Side-chain substitutions in a minibinder against a Bacillales cytoplasmic protein

The target is a cytoplasmic protein from Bacillales, or possibly one domain of it. Its binding site spans strands, helices and loops, and mixes charged, polar and hydrophobic side chains. The binder is a largely helical minibinder of 86 residues.

Target sequence: MSTDTLERLYQLIAEKLVEIIPDEWKKIYLYAEILSDSRTIYFYYESQTLNRLVYSHNIPETYEVEESIYNDMLSELGQYFDALHAESKKISLEDWSSLTMYLDNTGKFSIDFDYKGKYKLGLGLQKVVWKYEVLGIYPSDEYYQKKLDDYLKNQEHN

Starting binder sequence: MEFNFDSDDLDFSALRKAEGFKELSEDEQEALIRLLNAAQENASNRRELYNIRKKLKELAKESDNPFLKRVVKEFPRQYRGFEIRR

Folding the sequences together gives this model.
């Protein structure tokens, strides 16, 4: 039950991502944060037609997709991650709070789960750290540059 | 280049240099910066971000300024995909 259920959920997530992205893509980098009072989902993908990374929440403006349609699909994606969290909780000793998912256009797939509560950095700093560690992107905003640099110094002393 | 509204993040350094920002009154500039600073400081508080968005809307309505209207339009883009559970 648990293994088949997880595989089914991964398949649903992948199918939904294909549906959401109105473009040819090479690789998807997704962040999901599933908390008791909230959830946060965003991703970046390597667009083959645009030859750059595209931020998921820029899809409506980039491709002239109705914002309400995009938001509905994103909410459906979020419900799959809610189900994934619930199923993981049944079979895991520890409760993950967030994950990073990698999916390429050959179907290769991997997930890194976070059990340490990185969401506690806050939405802003967490996203800056994630973009740096996962995508290699350094922030252009001086406030977040300082915050990231301080975060990285603390990691070195550990 | 002025302020990049197509960015995936707000860039406060670029905002202060934007031509549209410089055309605001001093009171409007101060109010906008305070609200955006509050958003940065409260990025982990999803309810507070919602309240800040409401205050940005009020500022833009009172001003009837195209730049402020653009900021209000783009602010929710930064937080698409965030959902408070009911």
């Amino acid at each position: 039950m648990s293994t088949d259920t997880l595989e089914r959920l991964y398949q649903l997530i992948a199918e939904k991502l294909v549906e959401i992205i109105p473009d040819e893509w090479k690789k998807i980098y997704l962040y999901a944060e599933i908390l008791s009072d909230s959830r946060t989902i965003y991703f970046y993908y390597e667009s083959q037609t645009l030859n750059r990374l595209v931020y998921s929440h820029n899809i409506p403006e980039t491709y002239e997709v109705e914002e309400s349609i995009y938001n509905d699909m994103l909410s459906e994606l979020g419900q799959y991650f809610d189900a994934l969290h619930a199923e993981s909780k049944k079979i895991s000793l520890e409760d993950w709070s967030s994950l990073t998912m990698y999916l390429d256009n050959t179907g290769k797939f991997s997930i890194d789960f976070d059990y340490k509560g990185k969401y506690k950095l806050g939405l802003g700093l967490q996203k800056v750290v994630w973009k740096y560690e996962v995508l290699g992107i350094y922030p252009s905003d001086e406030y977040y540059q300082k915050k990231l640099d301080d975060y990285l110094k603390n990691q070195e002393h550990n | 280049m002025e302020f990049n509204f197509d960015s995936d993040d707000l860039d406060f350094s670029a905002l202060r240099k934007a031509e549209g920002f410089k055309e605001l009154s001093e009171d409007e500039q101060e109010a906008l910066i305070r609200l955006l600073n509050a958003a940065q400081e409260n990025a982990s508080n999803r309810r507070e971000l919602y309240n800040i968005r409401k205050k940005l809307k009020e500022l833009a309505k009172e001003s009837d300024n195209p730049f402020l209207k653009r900021v209000v339009k783009e602010f929710p883009r930064q937080y698409r995909g965030f959902e408070i559970r009911r």

Nothing here is measured in a laboratory: both the structures and the effects of the substitutions are computed. Each step alters the working design, the best so far, and is compared with it. Substitutions are always in the binder.

1. Glu41Asp with Gln78Asn is predicted to weaken binding. Glu41, in the third helix, hydrogen-bonds to and rests against target Tyr143, while Gln78, in the fifth, only grazes target Tyr55. Both replacements keep the functional group but shorten its reach. The variant cannot be placed reliably, so neither can be singled out, and both are discarded.

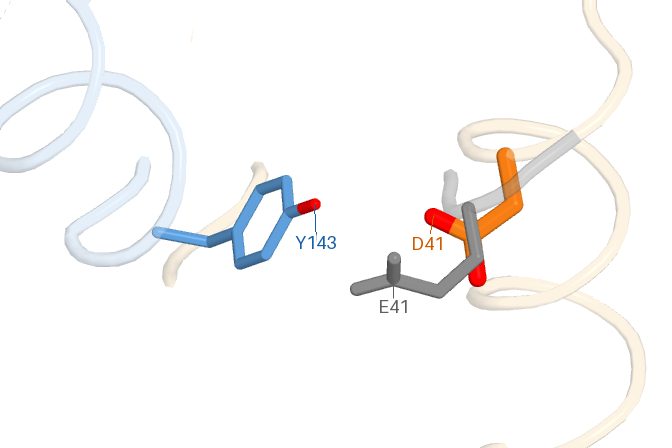
Glu41Asp beside target Tyr143, with the variant laid onto the earlier pose, the old side chain gray, the new one orange and target residues blue. These views use one predicted model apiece and draw its polar contacts as dashes; the text follows the consensus of the predictions, so the two can differ.

2. With Asp11Tyr and Arg77Asn, predicted affinity decreases. Loop residue Asp11 hydrogen-bonds to target Ser140, and helical Arg77 hydrogen-bonds to target Asn58 and forms a salt bridge with target Glu61. Neutral asparagine cannot form that bridge, which may matter, but the variant's placement is too uncertain to tell. The pair is dropped.

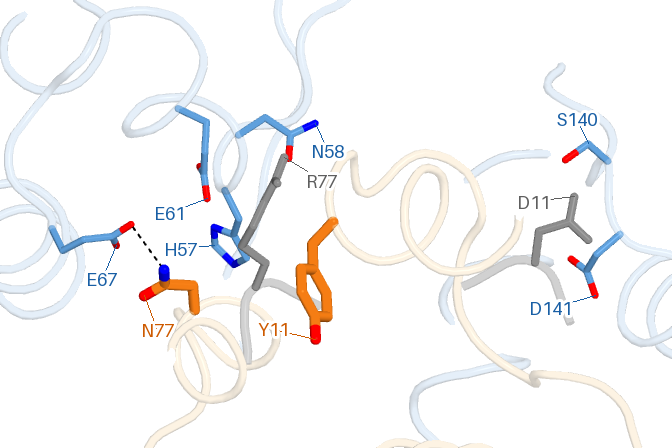
Arg77Asn and Asp11Tyr with target Asn58, Glu61, Ser140 and Asp141.

3. Ser44Glu leaves predicted binding essentially unchanged. The loop serine brushes target Gly122 and Leu123, and glutamate lies just as loosely along target residues 120 to 122. The added charge forms no salt bridge, even with target Lys120 nearby. Serine stays.

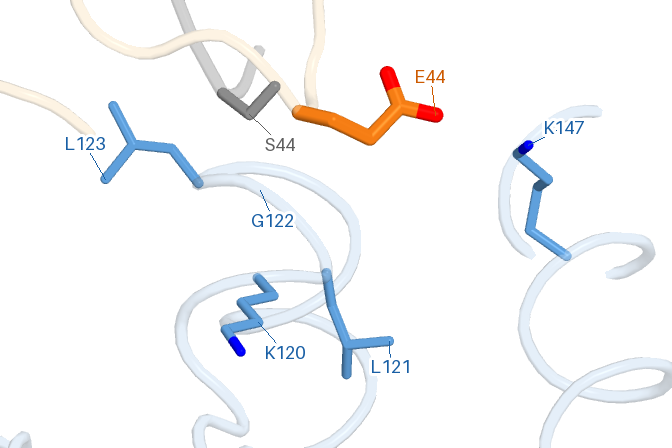
Ser44Glu near target Lys120, Leu121, Gly122 and Leu123.

4. Ala43Trp with Gly81Met gives a poorer predicted binder. Both original residues lie in loops and make backbone-to-backbone hydrogen bonds, Ala43 with target Leu123 and Gly81 with target Ile41. Such close approaches may leave little room for bulk, although no dependable model of the variant shows this. Neither change is kept.

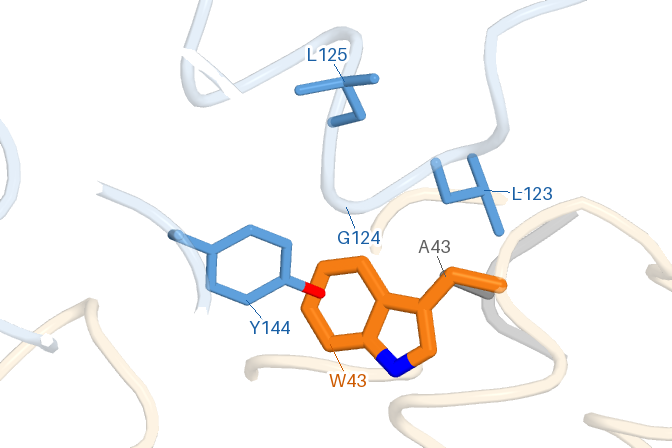
Ala43Trp beside target Leu123, Gly124, Leu125 and Tyr144.

5. For Ser13Arg with Gly81Thr, predicted binding is weaker. Ser13, in the first helix, lightly touches target Asp141 and Glu142, seemingly suitable partners for arginine. Threonine, however, adds a branched side chain where Gly81 meets the target backbone. The binding arrangement becomes uncertain, the effects cannot be separated, and the working design stands.

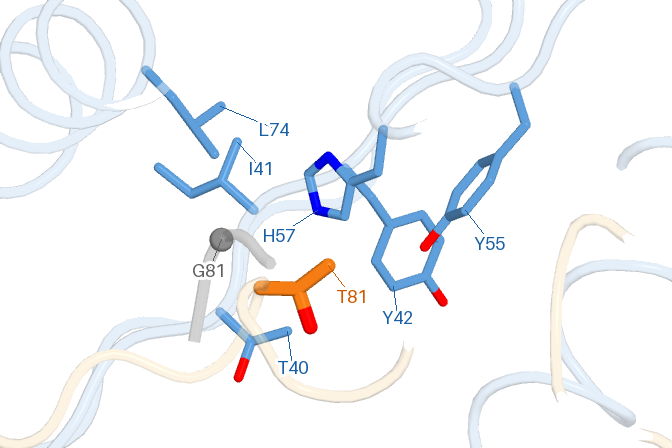
Gly81Thr among target Thr40, Ile41, Tyr55 and His57.

6. Ile84Leu is predicted to strengthen binding. Both isomers, in the binder's C-terminal strand, make only glancing contact with target Asp37 and Ser38. Elsewhere, the backbone of binder Ser13 gains a hydrogen bond to target Asp141, and binder Tyr79 settles against target Leu123. The benefit therefore appears indirect. Leu84 enters the working design.

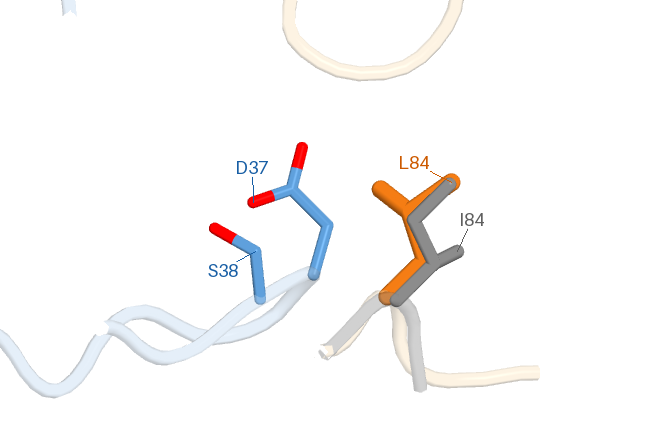
Ile84Leu next to target Asp37 and Ser38.

7. With Glu41Gln and Glu83Met, predicted affinity decreases sharply. Glu41 hydrogen-bonds to target Tyr143, and Glu83, in the strand, holds target Arg39 through backbone pairing and a salt bridge. Glutamine can still hydrogen-bond, whereas methionine offers arginine no good polar partner. That is only a possible cause, since the variant has no trustworthy placement. Both are rejected.

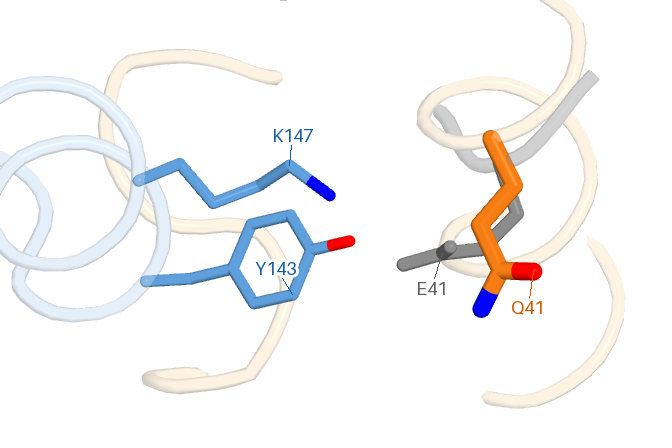
Glu41Gln near target Tyr143 and Lys147, with the variant laid onto the earlier pose.

8. Phe3Tyr with Pro76Met makes a better predicted binder. Neither position, in the N-terminal loop and fifth helix respectively, touches the target consistently before or after. Binder Gln40 gains a hydrogen bond to target Asp141, and binder Ser13 and Arg46 meet target Glu142 and Gly122, while binder Arg77 stops resting against target Glu61. Removing proline may ease the helix, but the gain belongs to the pair, and both are carried forward.

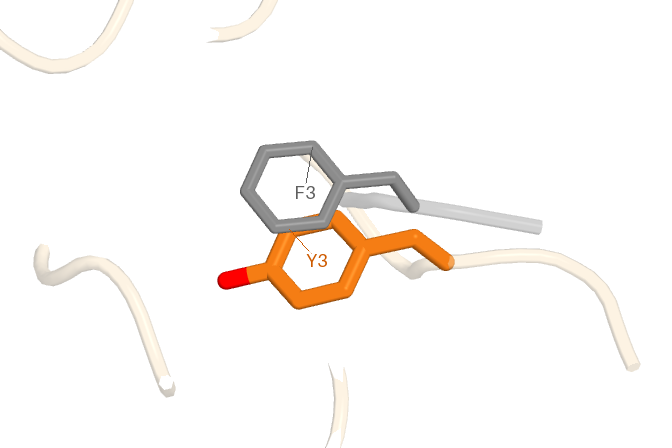
Phe3Tyr, with no target residue close enough to be drawn.

9. Arg85Leu is predicted to weaken binding. Near the binder's C terminus, arginine forms a salt bridge with target Asp82 and a hydrogen bond to the backbone of target Leu35. Leucine loses both, though it keeps the backbone pairing with target Asp37, and binder Gln40 also releases target Asp141. These polar interactions seem to outweigh any repulsion between arginine and nearby target Arg39. Arg85 remains.

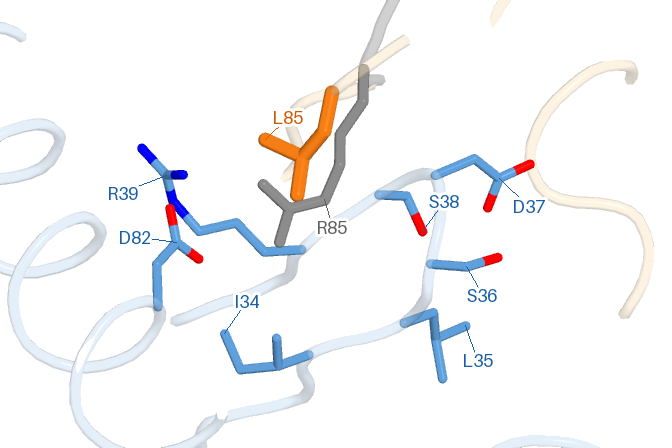
Arg85Leu with target Leu35, Asp37, Ser38, Arg39 and Asp82.

10. After Gln40Arg and Arg77Pro, predicted binding is much weaker. At position 40, in the third helix, arginine still lies against target Tyr143 but gives up target Asp141 and Tyr144. Pro77 loses the hydrogen bond to target Asn58, touches target Tyr55 and His57 instead, and may distort its helix. Binder Asp9, Asp11 and Ser13 also lose polar contacts, suggesting a broad disturbance. Neither substitution is retained.

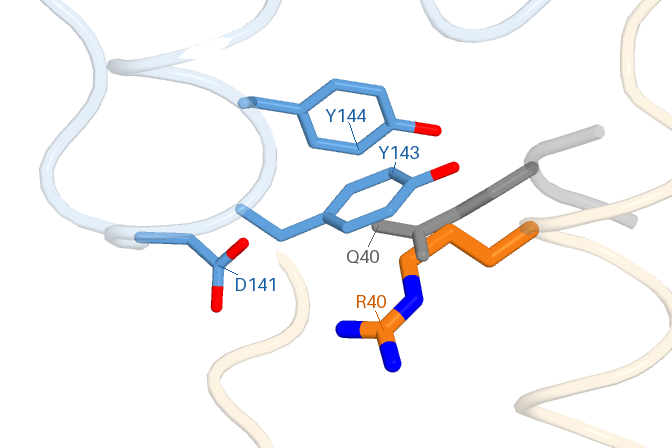
Gln40Arg beside target Asp141, Tyr143 and Tyr144.

11. Gly81Asp gives a far poorer predicted binder. The glycine backbone now hydrogen-bonds to both target Ile41 and His57, and with aspartate no reliable arrangement emerges. This step isolates the position and agrees with the methionine and threonine variants: a side chain probably crowds the target or disfavors the required backbone shape. Glycine is kept.

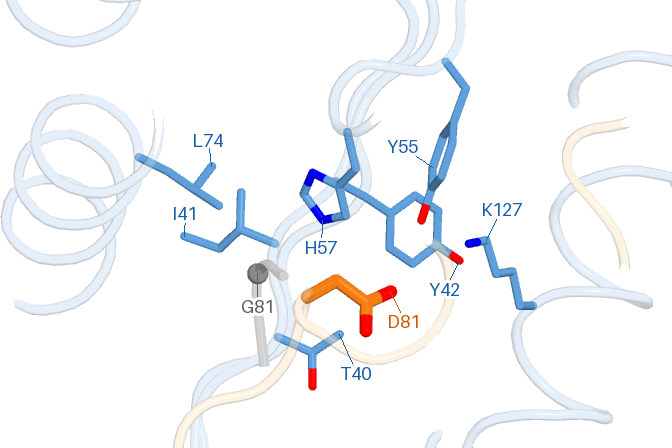
Gly81Asp among target Thr40, Ile41, Tyr55 and His57.

12. With Leu49Trp, predicted affinity increases. Both residues, in the fourth helix, lie against target Leu123, and the aromatic ring may cover this hydrophobic side chain more fully. No new partner explains the gain, and binder Ser13 and Arg46 actually lose touch with target Glu142 and Gly122. Trp49 is adopted.

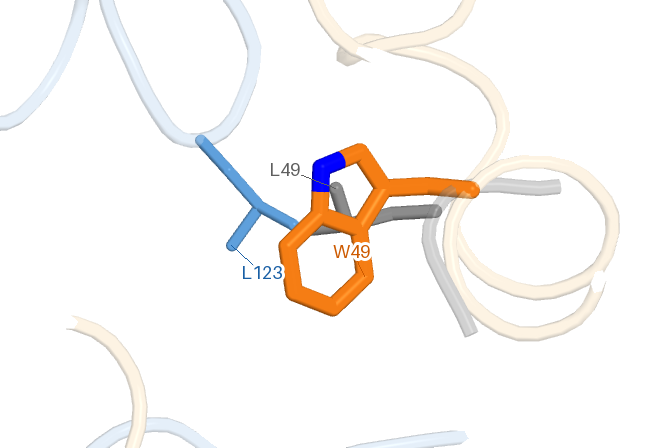
Leu49Trp against target Leu123.

13. Phe12Val with Glu83Gln is predicted to strengthen binding. Valine, in the first helix, preserves the backbone hydrogen bond to target Asp141, and neighboring binder Ser13 now engages target Glu142. Gln83 keeps the backbone pairing with target Arg39 and trades the salt bridge for a hydrogen bond and close side-chain contact. A negative charge thus seems unnecessary there, although the credit cannot be divided. Both join the working design.

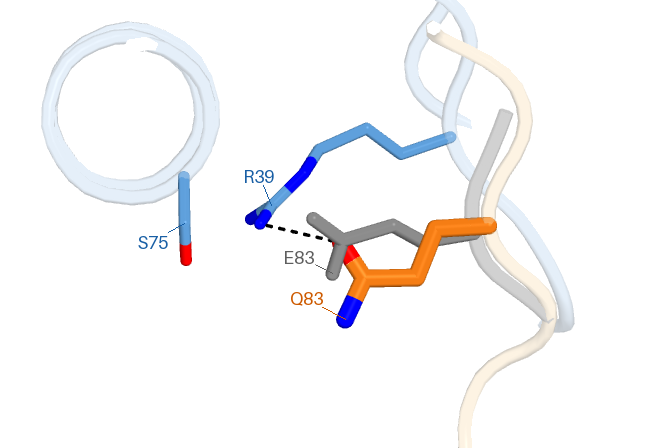
Glu83Gln with target Arg39 and Ser75.

14. For Asp11Tyr, this time alone, predicted binding is weaker. Tyrosine removes a like-charge approach to target Asp141 and reaches target Tyr144, but loses the hydrogen bond to target Ser140. Binder Val12 and Ser13 also lose bonds to target Asp141 and Glu142, though binder Glu41 gains one to target Tyr143. The small aspartate probably helps seat this whole segment, and it stays.

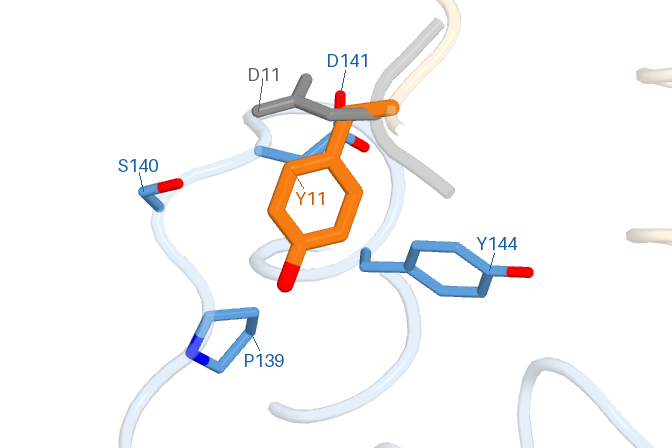
Asp11Tyr near target Ser140, Asp141 and Tyr144.

15. Leu10Met with Ser13Leu is predicted to lower affinity. Loop position 10 only skims target Asp141 and Tyr144 with either residue. Leu13 still touches target Glu142 but loses serine's hydrogen bonds to it and to target Asp141, and bonds from binder Asp11, Val12 and Gln40 also disappear. Losing the hydroxyl is the likelier cause, though it is not tested alone. The pair is set aside.

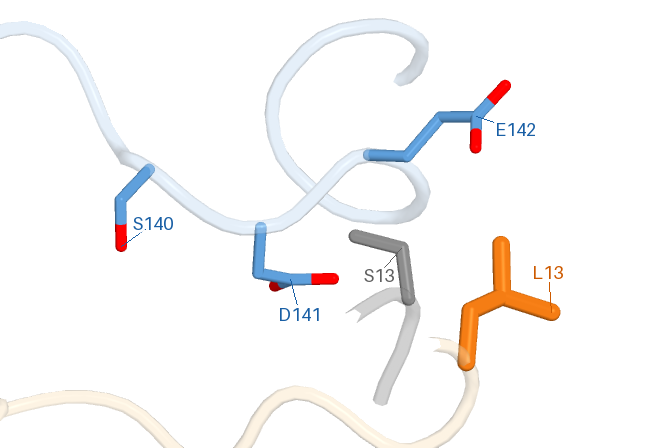
Ser13Leu with target Ser140, Asp141 and Glu142.

16. With Ala43Gly and Trp49Phe, predicted binding is stronger. The backbone hydrogen bond at position 43, by now made with target Gly122, returns to target Leu123, and Phe49 keeps an aromatic ring against that leucine. The smaller residues may fit this spot more closely, despite binder Asp8 and Phe82 losing contacts with target Lys127 and Ser38. Neither earns the credit alone, and both are kept.

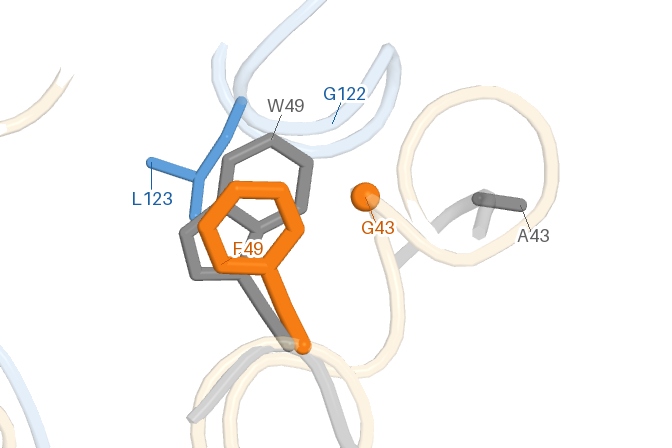
Ala43Gly and Trp49Phe beside target Gly122 and Leu123, with the old binder laid onto the new pose.

17. Gly43Gln with Gln83Glu is predicted to weaken binding greatly. Gln43 hydrogen-bonds to target Gly124, Leu125 and Tyr144 but loses the backbone pairing with target Leu123. Glu83 restores the salt bridge to target Arg39, while binder Ser13 and Lys17 lose polar contacts with target Glu142. Since earlier working designs carry Glu83, the larger residue at 43 is the more plausible cause, though unproven. Both are discarded.

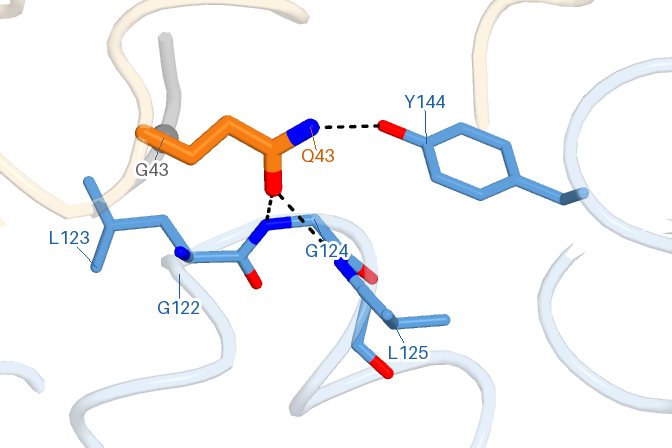
Gly43Gln among target Gly122, Leu123, Gly124, Leu125 and Tyr144.

The best design comes from step 16. It differs from the start by Phe3Tyr, Phe12Val, Ala43Gly, Leu49Phe, Pro76Met, Glu83Gln and Ile84Leu. Its predicted binding is far stronger, and its interface is modelled with confidence.

Final binder sequence: MEYNFDSDDLDVSALRKAEGFKELSEDEQEALIRLLNAAQENGSNRREFYNIRKKLKELAKESDNPFLKRVVKEFMRQYRGFQLRR

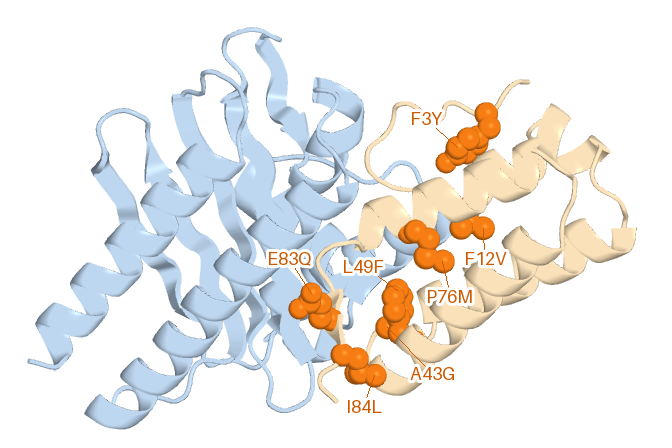
The final complex, with the target pale blue, the binder pale orange and side chains that differ from the start as orange spheres.

The predictions favor a binder that brings its backbone close to the target. Gly81 meets target Ile41 and His57, and a small residue at 43, glycine in the best design, meets target Leu123. An aromatic residue at binder position 49 suits that leucine, which binder Tyr79 and Phe82 also cover.

Around these contacts, the predictions favor polar side chains. Binder Asp11, Ser13 and Gln40 engage target Ser140, Asp141 and Glu142, with binder Glu41 against target Tyr143. Binder Gln83 bonds to target Arg39, Arg85 to target Asp82, and Arg77 to target Asn58. Salt bridges also link binder Asp8 and Asp9 to target Lys131, Arg46 to target Glu33, and Arg80 to target Glu61 and Glu67, although these positions are never varied.

The clearest changes to avoid are a side chain at binder position 81, tyrosine at 11 and leucine at 85. Evidence from paired substitutions also argues against bulk at 43, hydrophobic residues at 13 and 83, and replacing Arg77.